# Shaping a nanobody against a STAS domain

The target, a STAS domain-containing protein from Actinomycetota, presents a site where acidic side chains, loop backbone and scattered hydrophobic groups lie side by side. A binder that covers such a surface must replace the water around its polar groups while also fitting its nonpolar ones. All structures and binding effects described here are inferred by computation, not observed in experiments.

Target sequence: MSLRVSTQEIGRHLVLAFDGALDLSSLPRFSDALTKHLRPSMSAVLDLDGITVLDDAAVGILLGVAARRRDAGDPLAVVCTNPDIIDRLRRMGVGAGVPIVSSVLDIASP

Starting nanobody sequence: DVQLQASGGGSVQAGGSLRLSCVASQNIYDAHSVGWYRQVPGSQRERVALIADDTPDYAGSVEGRFTISRDNAKNSIYLQMNNLKPEDSAVYYCRARWELPYWGQGTQVTVSS

The two are predicted to dock like this:
């Protein structure tokens, strides 16, 4: 299965969107996309609303990115509306310090 | 600019069925993903069903009862909803994403007990 990566800028937020499976075969593509596109001093949004599979290793990568951005003071949020994925992310610690929201617009609102 | 038009909502008694349709203004065959979402007032929008790699994925609460499908020739996305429950009452939105996501306006589904 392939992982598709999309980028856009909305206001001062970089949005990285992922569609497909985040599994062992796609981890290099996931990690490479984060390294390539996430920059210091820029708000970032990871849109996971298009993912169908989420391996624990991908959550581990996300936690590492979140920790590094928190330490640098660079905002990071996750977009996801799949209740099962949201629950799993929160149990694994993503929701602490990284907002999980239903839309990019929820982040950009004053 | 892409337009999505959702329709097919209505009122139904519990145990009933409805079929939602969503027509896109451009070809959907190369969309990265197509899906159906729902929202109850005061709650966050939730993903119900998605097709991202020709394989459907469903929220646990609807699995076995709902079926997402697509008809590329008609630029249409469907949600067949069977064995409806009062907790399925919501506004249902279709979404298709290429580089950017696009949303339909929503169609109300109301399930009475």
């Amino acid at each position: 299965m392939s992982l598709r990566v999309s980028t856009q800028e909305i206001g001062r937020h970089l949005v990285l969107a992922f569609d497909g499976a985040l599994d062992l075969s796609s981890l290099p593509r996931f990690s490479d996309a984060l390294t390539k596109h996430l920059r210091p001093s820029m708000s970032a949004v990871l849109d996971l609303d298009g993912i169908t599979v989420l391996d624990d290793a991908a959550v581990g990568i996300l936690l590492g990115v979140a920790a590094r951005r928190r330490d640098a003071g660079d905002p990071l949020a996750v977009v996801c509306t799949n209740p099962d994925i949201i629950d799993r992310l929160r149990r694994m610690g993503v929701g602490a310090g990284v907002p999980i929201v239903s839309s990019v617009l929820d982040i950009a609102s004053p | 600019d892409v337009q999505l038009q959702a329709s097919g909502g209505g009122s139904v008694q519990a145990g009933g069925s409805l079929r939602l349709s969503c027509v896109a203004s451009q070809n959907i065959y190369d969309a990265h993903s197509v899906g159906w979402y729902r929202q109850v007032p005061g709650s966050q929008r939730e993903r119900v069903a998605l097709i991202a790699d020709d394989t459907p994925d469903y929220a646990g609460s609807v699995e076995g009862r709902f079926t997402i499908s697509r008809d590329n020739a008609k630029n249409s996305i469907y949600l067949q909803m069977n064995n409806l429950k009062p907790e399925d009452s919501a506004v249902y939105y279709c979404r298709a994403r290429w580089e950017l996501p696009y949303w339909g306006q929503g169609t109300q589904v109301t399930v009475s007990s």

Residues are numbered sequentially along each chain, without an antibody numbering scheme. In the starting model, the binder's CDR1 and CDR3 converge on target D19, CDR2 meets target M1, G50 and T52, and framework R47 hydrogen-bonds to the target's loop backbone. Each design changes the binder and is compared with the parent sequence, the best one so far.

## 1. H32T

H32T is predicted to impair binding. In CDR1, H32 rests against target strand residues R4 and D19, whereas the threonine design has no reliable pose. A short, branched side chain may be unable to cover that pair. H32 stays.

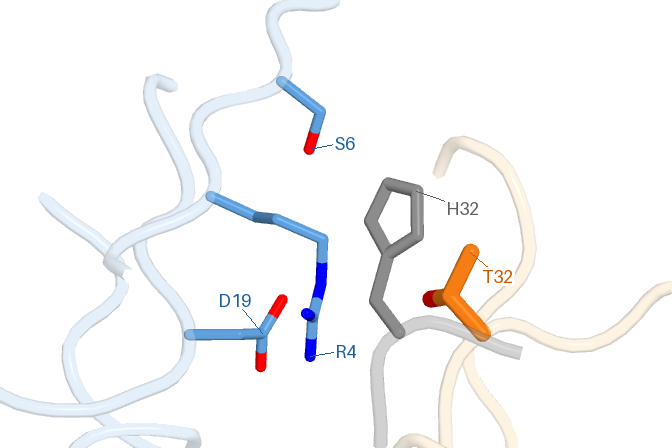
H32T beside target R4, S6 and D19, with the old side chain gray, the new one orange and target residues blue. Each close-up shows one of several predicted models, with close polar atoms joined by dashes; the text goes by what most predictions agree on, which may be fewer bonds.

## 2. D57Q

The CDR2 change D57Q is expected to hurt and is dropped. D57 lies against target loop residue T52, but glutamine cannot be placed with confidence. Its extra length may suit this spot poorly.

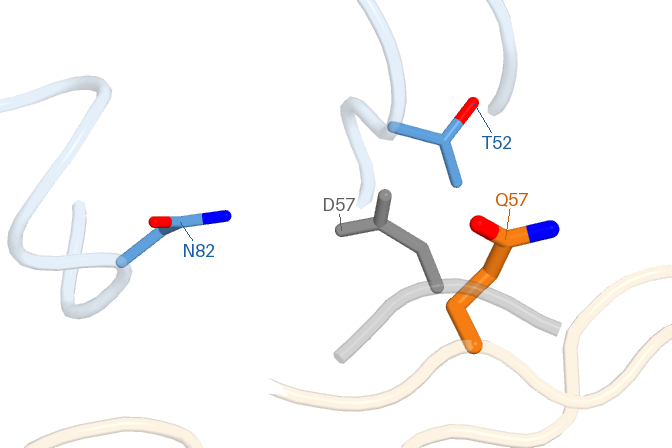
D57Q near target T52 and N82.

## 3. R97F and L100P

Together, R97F and L100P in CDR3 are predicted to weaken binding. R97 forms salt bridges with target D19 and D47, while L100 touches target Q8. The new pose is uncertain, but phenylalanine cannot pair with carboxylates, and proline may distort the loop. Either could be responsible, and neither is kept.

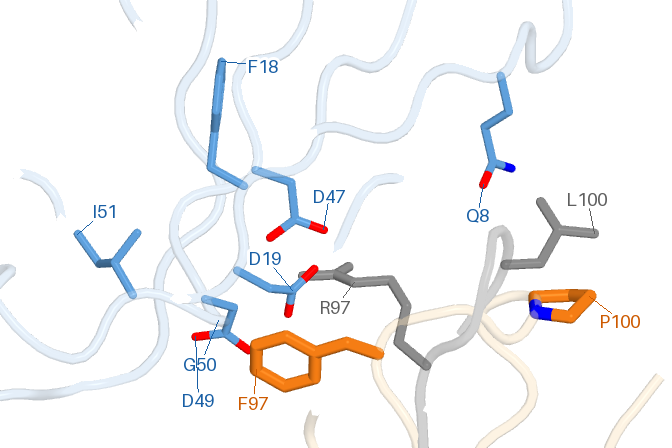
R97F and L100P laid onto the parent's pose, near target Q8, D19, D47 and D49.

## 4. H32E

H32E is predicted to be harmful. Histidine's contact with target R4 and D19 gives way to an unresolved arrangement. Glutamate might attract the arginine, but it would plausibly be repelled by the aspartate. The parent sequence stands.

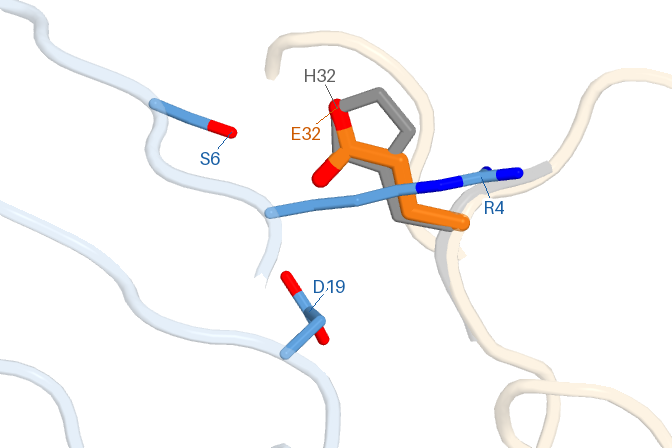
H32E overlaid on the parent's pose, with target R4, S6 and D19.

## 5. S33R

In CDR1, S33R is predicted to diminish binding. The small serine hydrogen-bonds to target D19, and no dependable pose emerges with arginine. Although its charge complements D19, arginine may crowd a site already served by binder R97. Serine is retained.

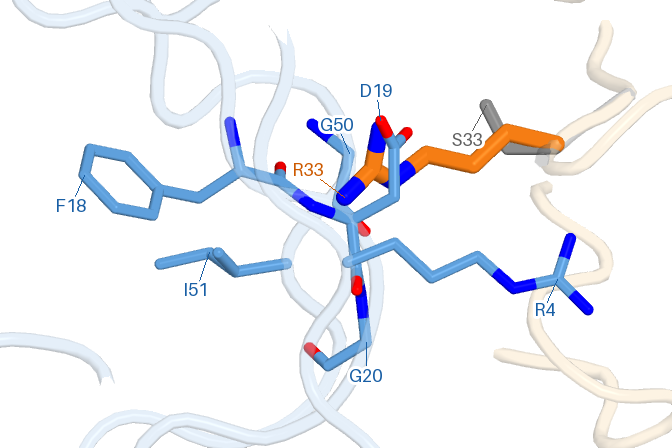
S33R superimposed on the parent's pose, near target R4, D19, G20 and G50.

## 6. H32N

H32N is expected to hurt binding and is set aside. Asparagine is polar like histidine, yet it finds no clear placement against target R4 and D19. Threonine, glutamate and asparagine all lack a ring, which suggests that a broad, flat face matters here.

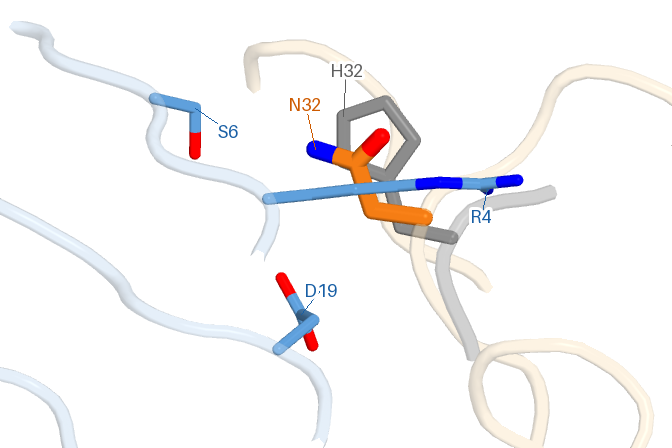
H32N beside target R4, S6 and D19.

## 7. D57I and E99Y

Combining D57I with E99Y is predicted to impair binding. In the parent sequence, D57 contacts target T52, and E99 in CDR3 only grazes target S6, T7 and Q8. Isoleucine removes a polar group and tyrosine adds bulk, but the model is too uncertain to show which matters. Both are discarded.

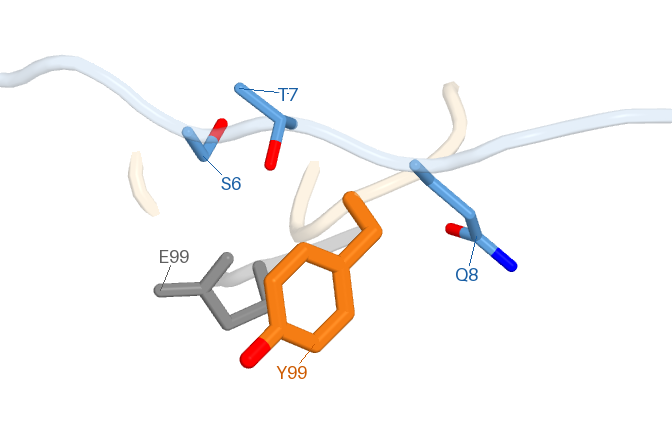
E99Y near target S6, T7 and Q8.

## 8. H32F and D57N

The pair H32F and D57N is predicted to weaken binding and is not adopted. Phenylalanine preserves a ring for target R4 and D19, and asparagine preserves aspartate's size beside target T52. Even so, the complex has no trustworthy pose, and the contacts do not explain the loss.

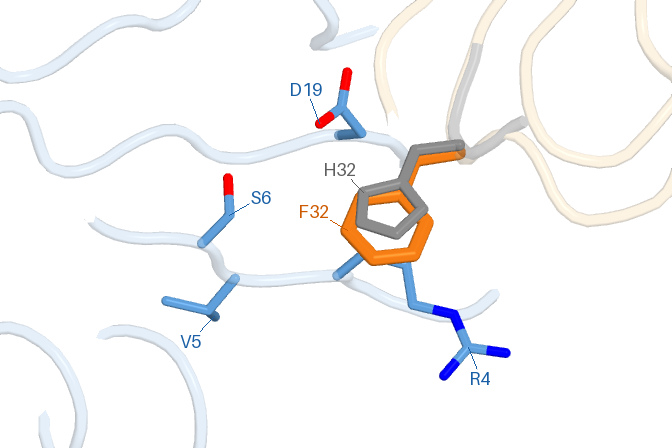
H32F with target R4, V5, S6 and D19.

## 9. L50F and R97K

L50F with R97K is predicted to be harmful. L50 in CDR2 sits against target G50, and R97 bridges target D19 and D47; neither replacement is reliably positioned. Phenylalanine may be too bulky, or lysine may fail to span the acids as arginine's broad guanidinium group does. L50 and R97 remain.

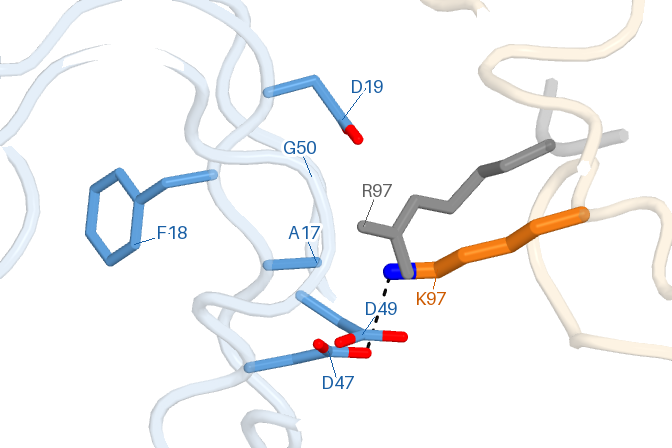
R97K near target A17, D19, D47 and D49.

## 10. D57N and P101L

D57N together with P101L is predicted to improve binding. N57 keeps the contact with target T52 and adds a hydrogen bond to its backbone, perhaps because an amide can donate where a carboxylate cannot. In CDR3, P101 only brushes target Q8, and L101 has no persistent contact in this model.

Elsewhere, binder D53 gains a hydrogen bond to target S2 and binder R97 settles against target D19, while binder R47 loses its packing against target T81. Since D57N also appears in design 8, the new bond at T52 cannot simply take the credit. Both changes enter the parent sequence.

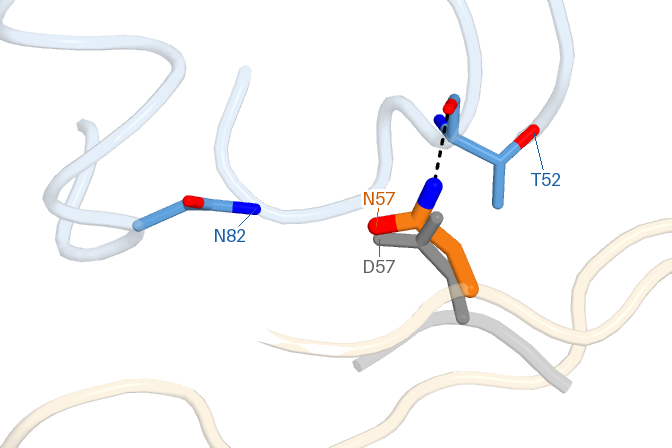
D57N beside target T52 and N82.

## 11. H32F and D53E

Introducing H32F and D53E is predicted to boost binding. F32 covers target R4 and D19 as histidine does, consistent with a preference for a ring. In CDR2, E53 keeps a hydrogen bond to target S2, though here it lacks D53's packing and backbone bond with that residue.

Binder R97 shifts its packing from target A17 to D49 and G50, binder Y37 releases target D49, and binder R47 again lies against target T81. Both changes are carried forward. F32 and N57 now coexist in a favored design, so their effect in design 8 appears to depend on the surrounding sequence.

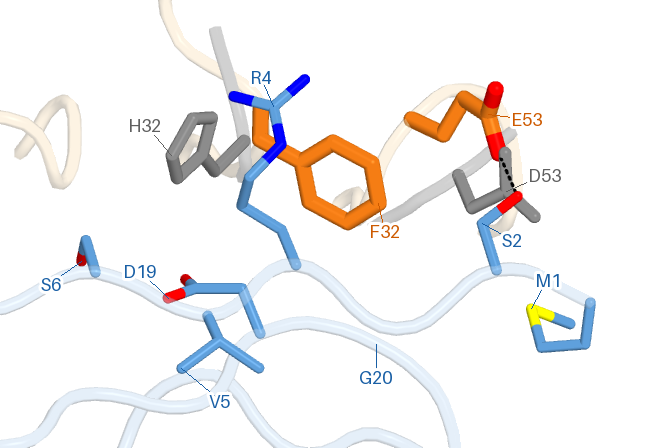
H32F and D53E near target M1, S2, R4 and D19.

## 12. F32I and S33N

F32I with S33N is predicted to diminish binding sharply. The changes remove both the ring lying over target R4 and D19 and the hydroxyl bonded to D19, leaving the pose unresolved. Either loss could disrupt the fit of CDR1, and the parent sequence is retained.

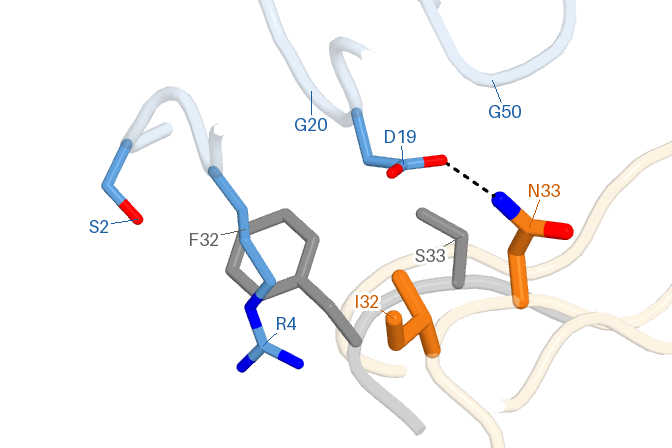
F32I and S33N near target R4, D19 and G20.

## 13. T55I

The CDR2 change T55I is predicted to strengthen binding. Both side chains touch target M1, but isoleucine offers a larger, wholly nonpolar surface that probably suits methionine better. In CDR3, the backbone of W98 gains a hydrogen bond to target Q8, and L100 comes to rest against the same residue, so some benefit may be indirect. I55 joins the parent sequence.

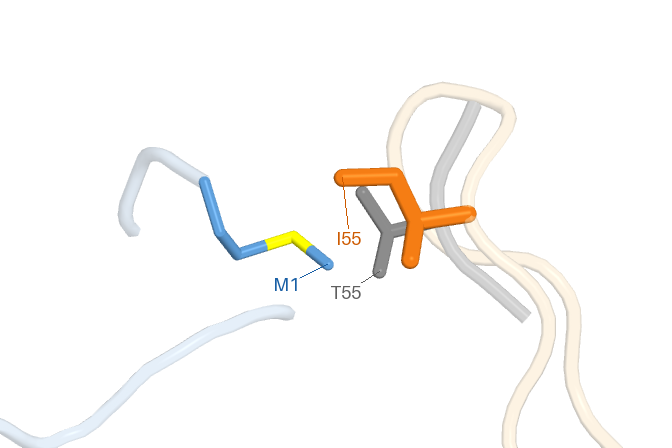
T55I beside target M1.

## 14. V34M

V34M in CDR1 is expected to hurt considerably. Neither residue contacts the target steadily. However, binder E53 loses the bond to target S2's backbone that it makes in the current parent, and binder R97 loses its packing against target D49 and G50. Binder Y37 regains hydrogen bonds to target D49, evidently without compensating. The longer methionine may disturb the packing that supports the binding loops, and valine stays.

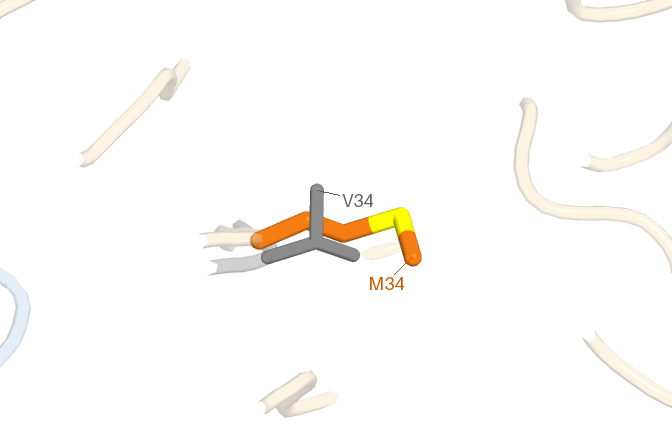
V34M, with no target residue close enough to draw.

## 15. Y29E and W98Y

Y29E plus W98Y is predicted to impair binding severely, and neither is kept. Y29 in CDR1 has no lasting target contact, and W98 bonds to target Q8 through its backbone, which tyrosine could also do in principle. With no credible new pose, altered loop support is only a possible explanation.

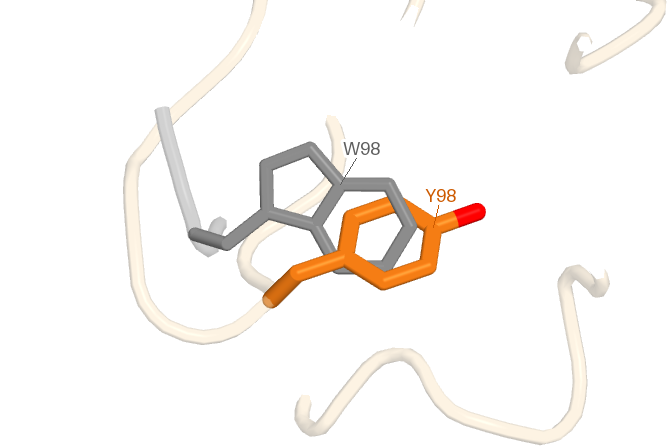
W98Y, with no target residue near enough to show.

## 16. Y29E and V34M

Pairing Y29E with V34M is predicted to be very harmful. Neither position engages the target steadily, before or after. The contacts of binder Y37, E53 and R97 shift just as in design 14, suggesting that methionine drives the rearrangement and glutamate does not rescue it. Both are dropped.

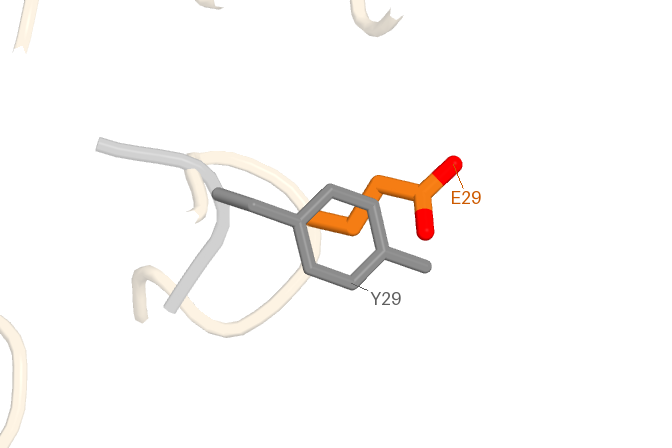
Y29E, with no target residue within drawing range.

## 17. V34M and D54G

V34M combined with D54G is predicted to weaken binding greatly. V34 and the CDR2 residue D54 have no stable target contacts, and the new design's placement is uncertain. Glycine may loosen CDR2, but V34M alone already carries a large predicted penalty. The parent sequence is unchanged.

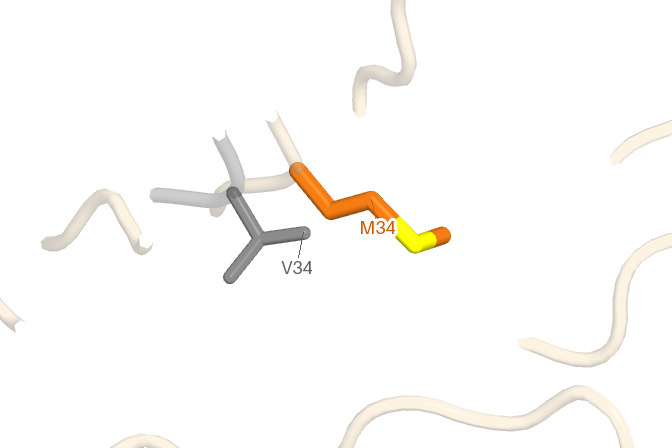
V34M in the design that also carries D54G, with no target residue close enough to draw.

## The resulting nanobody

The best overall is design 13, which carries H32F, D53E, T55I, D57N and P101L. It has a confidently modelled interface and is predicted to bind far better than the starting nanobody.

Final sequence: DVQLQASGGGSVQAGGSLRLSCVASQNIYDAFSVGWYRQVPGSQRERVALIAEDIPNYAGSVEGRFTISRDNAKNSIYLQMNNLKPEDSAVYYCRARWELLYWGQGTQVTVSS

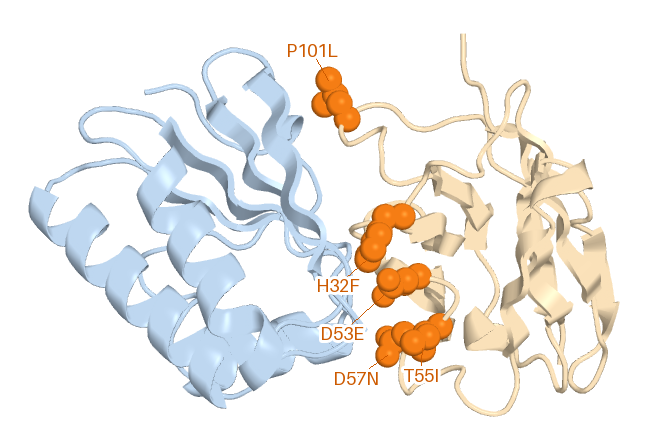
The final complex, with the target pale blue, the binder pale orange and side chains that differ from the start as orange spheres.

## What this target wants from a binder

The predictions favor arginine at binder position 97 to bridge target D19 and D47, a small hydroxyl side chain at 33 to bond to D19, and an aromatic ring at 32 over target R4 and D19. Around this center, the target's loops take polar partners: binder R47 bonds to the backbone of target D49, I51 and T81, binder E53 to target S2, and binder N57 to the backbone of target T52.

Nonpolar side chains complete the modelled interface. Binder L50 meets target G50, I55 meets target M1, L100 meets target Q8 and A17, and in the final model L101 reaches target I10 and L105. Of the retained changes, only T55I is tested alone; the others are supported as pairs.

The predictions disfavor the ringless residues tried at binder position 32, arginine at 33, glutamine at 57 and the combinations that replace R97. They weigh heavily against methionine at 34, where a side chain with no steady target contact still appears to shape the interface.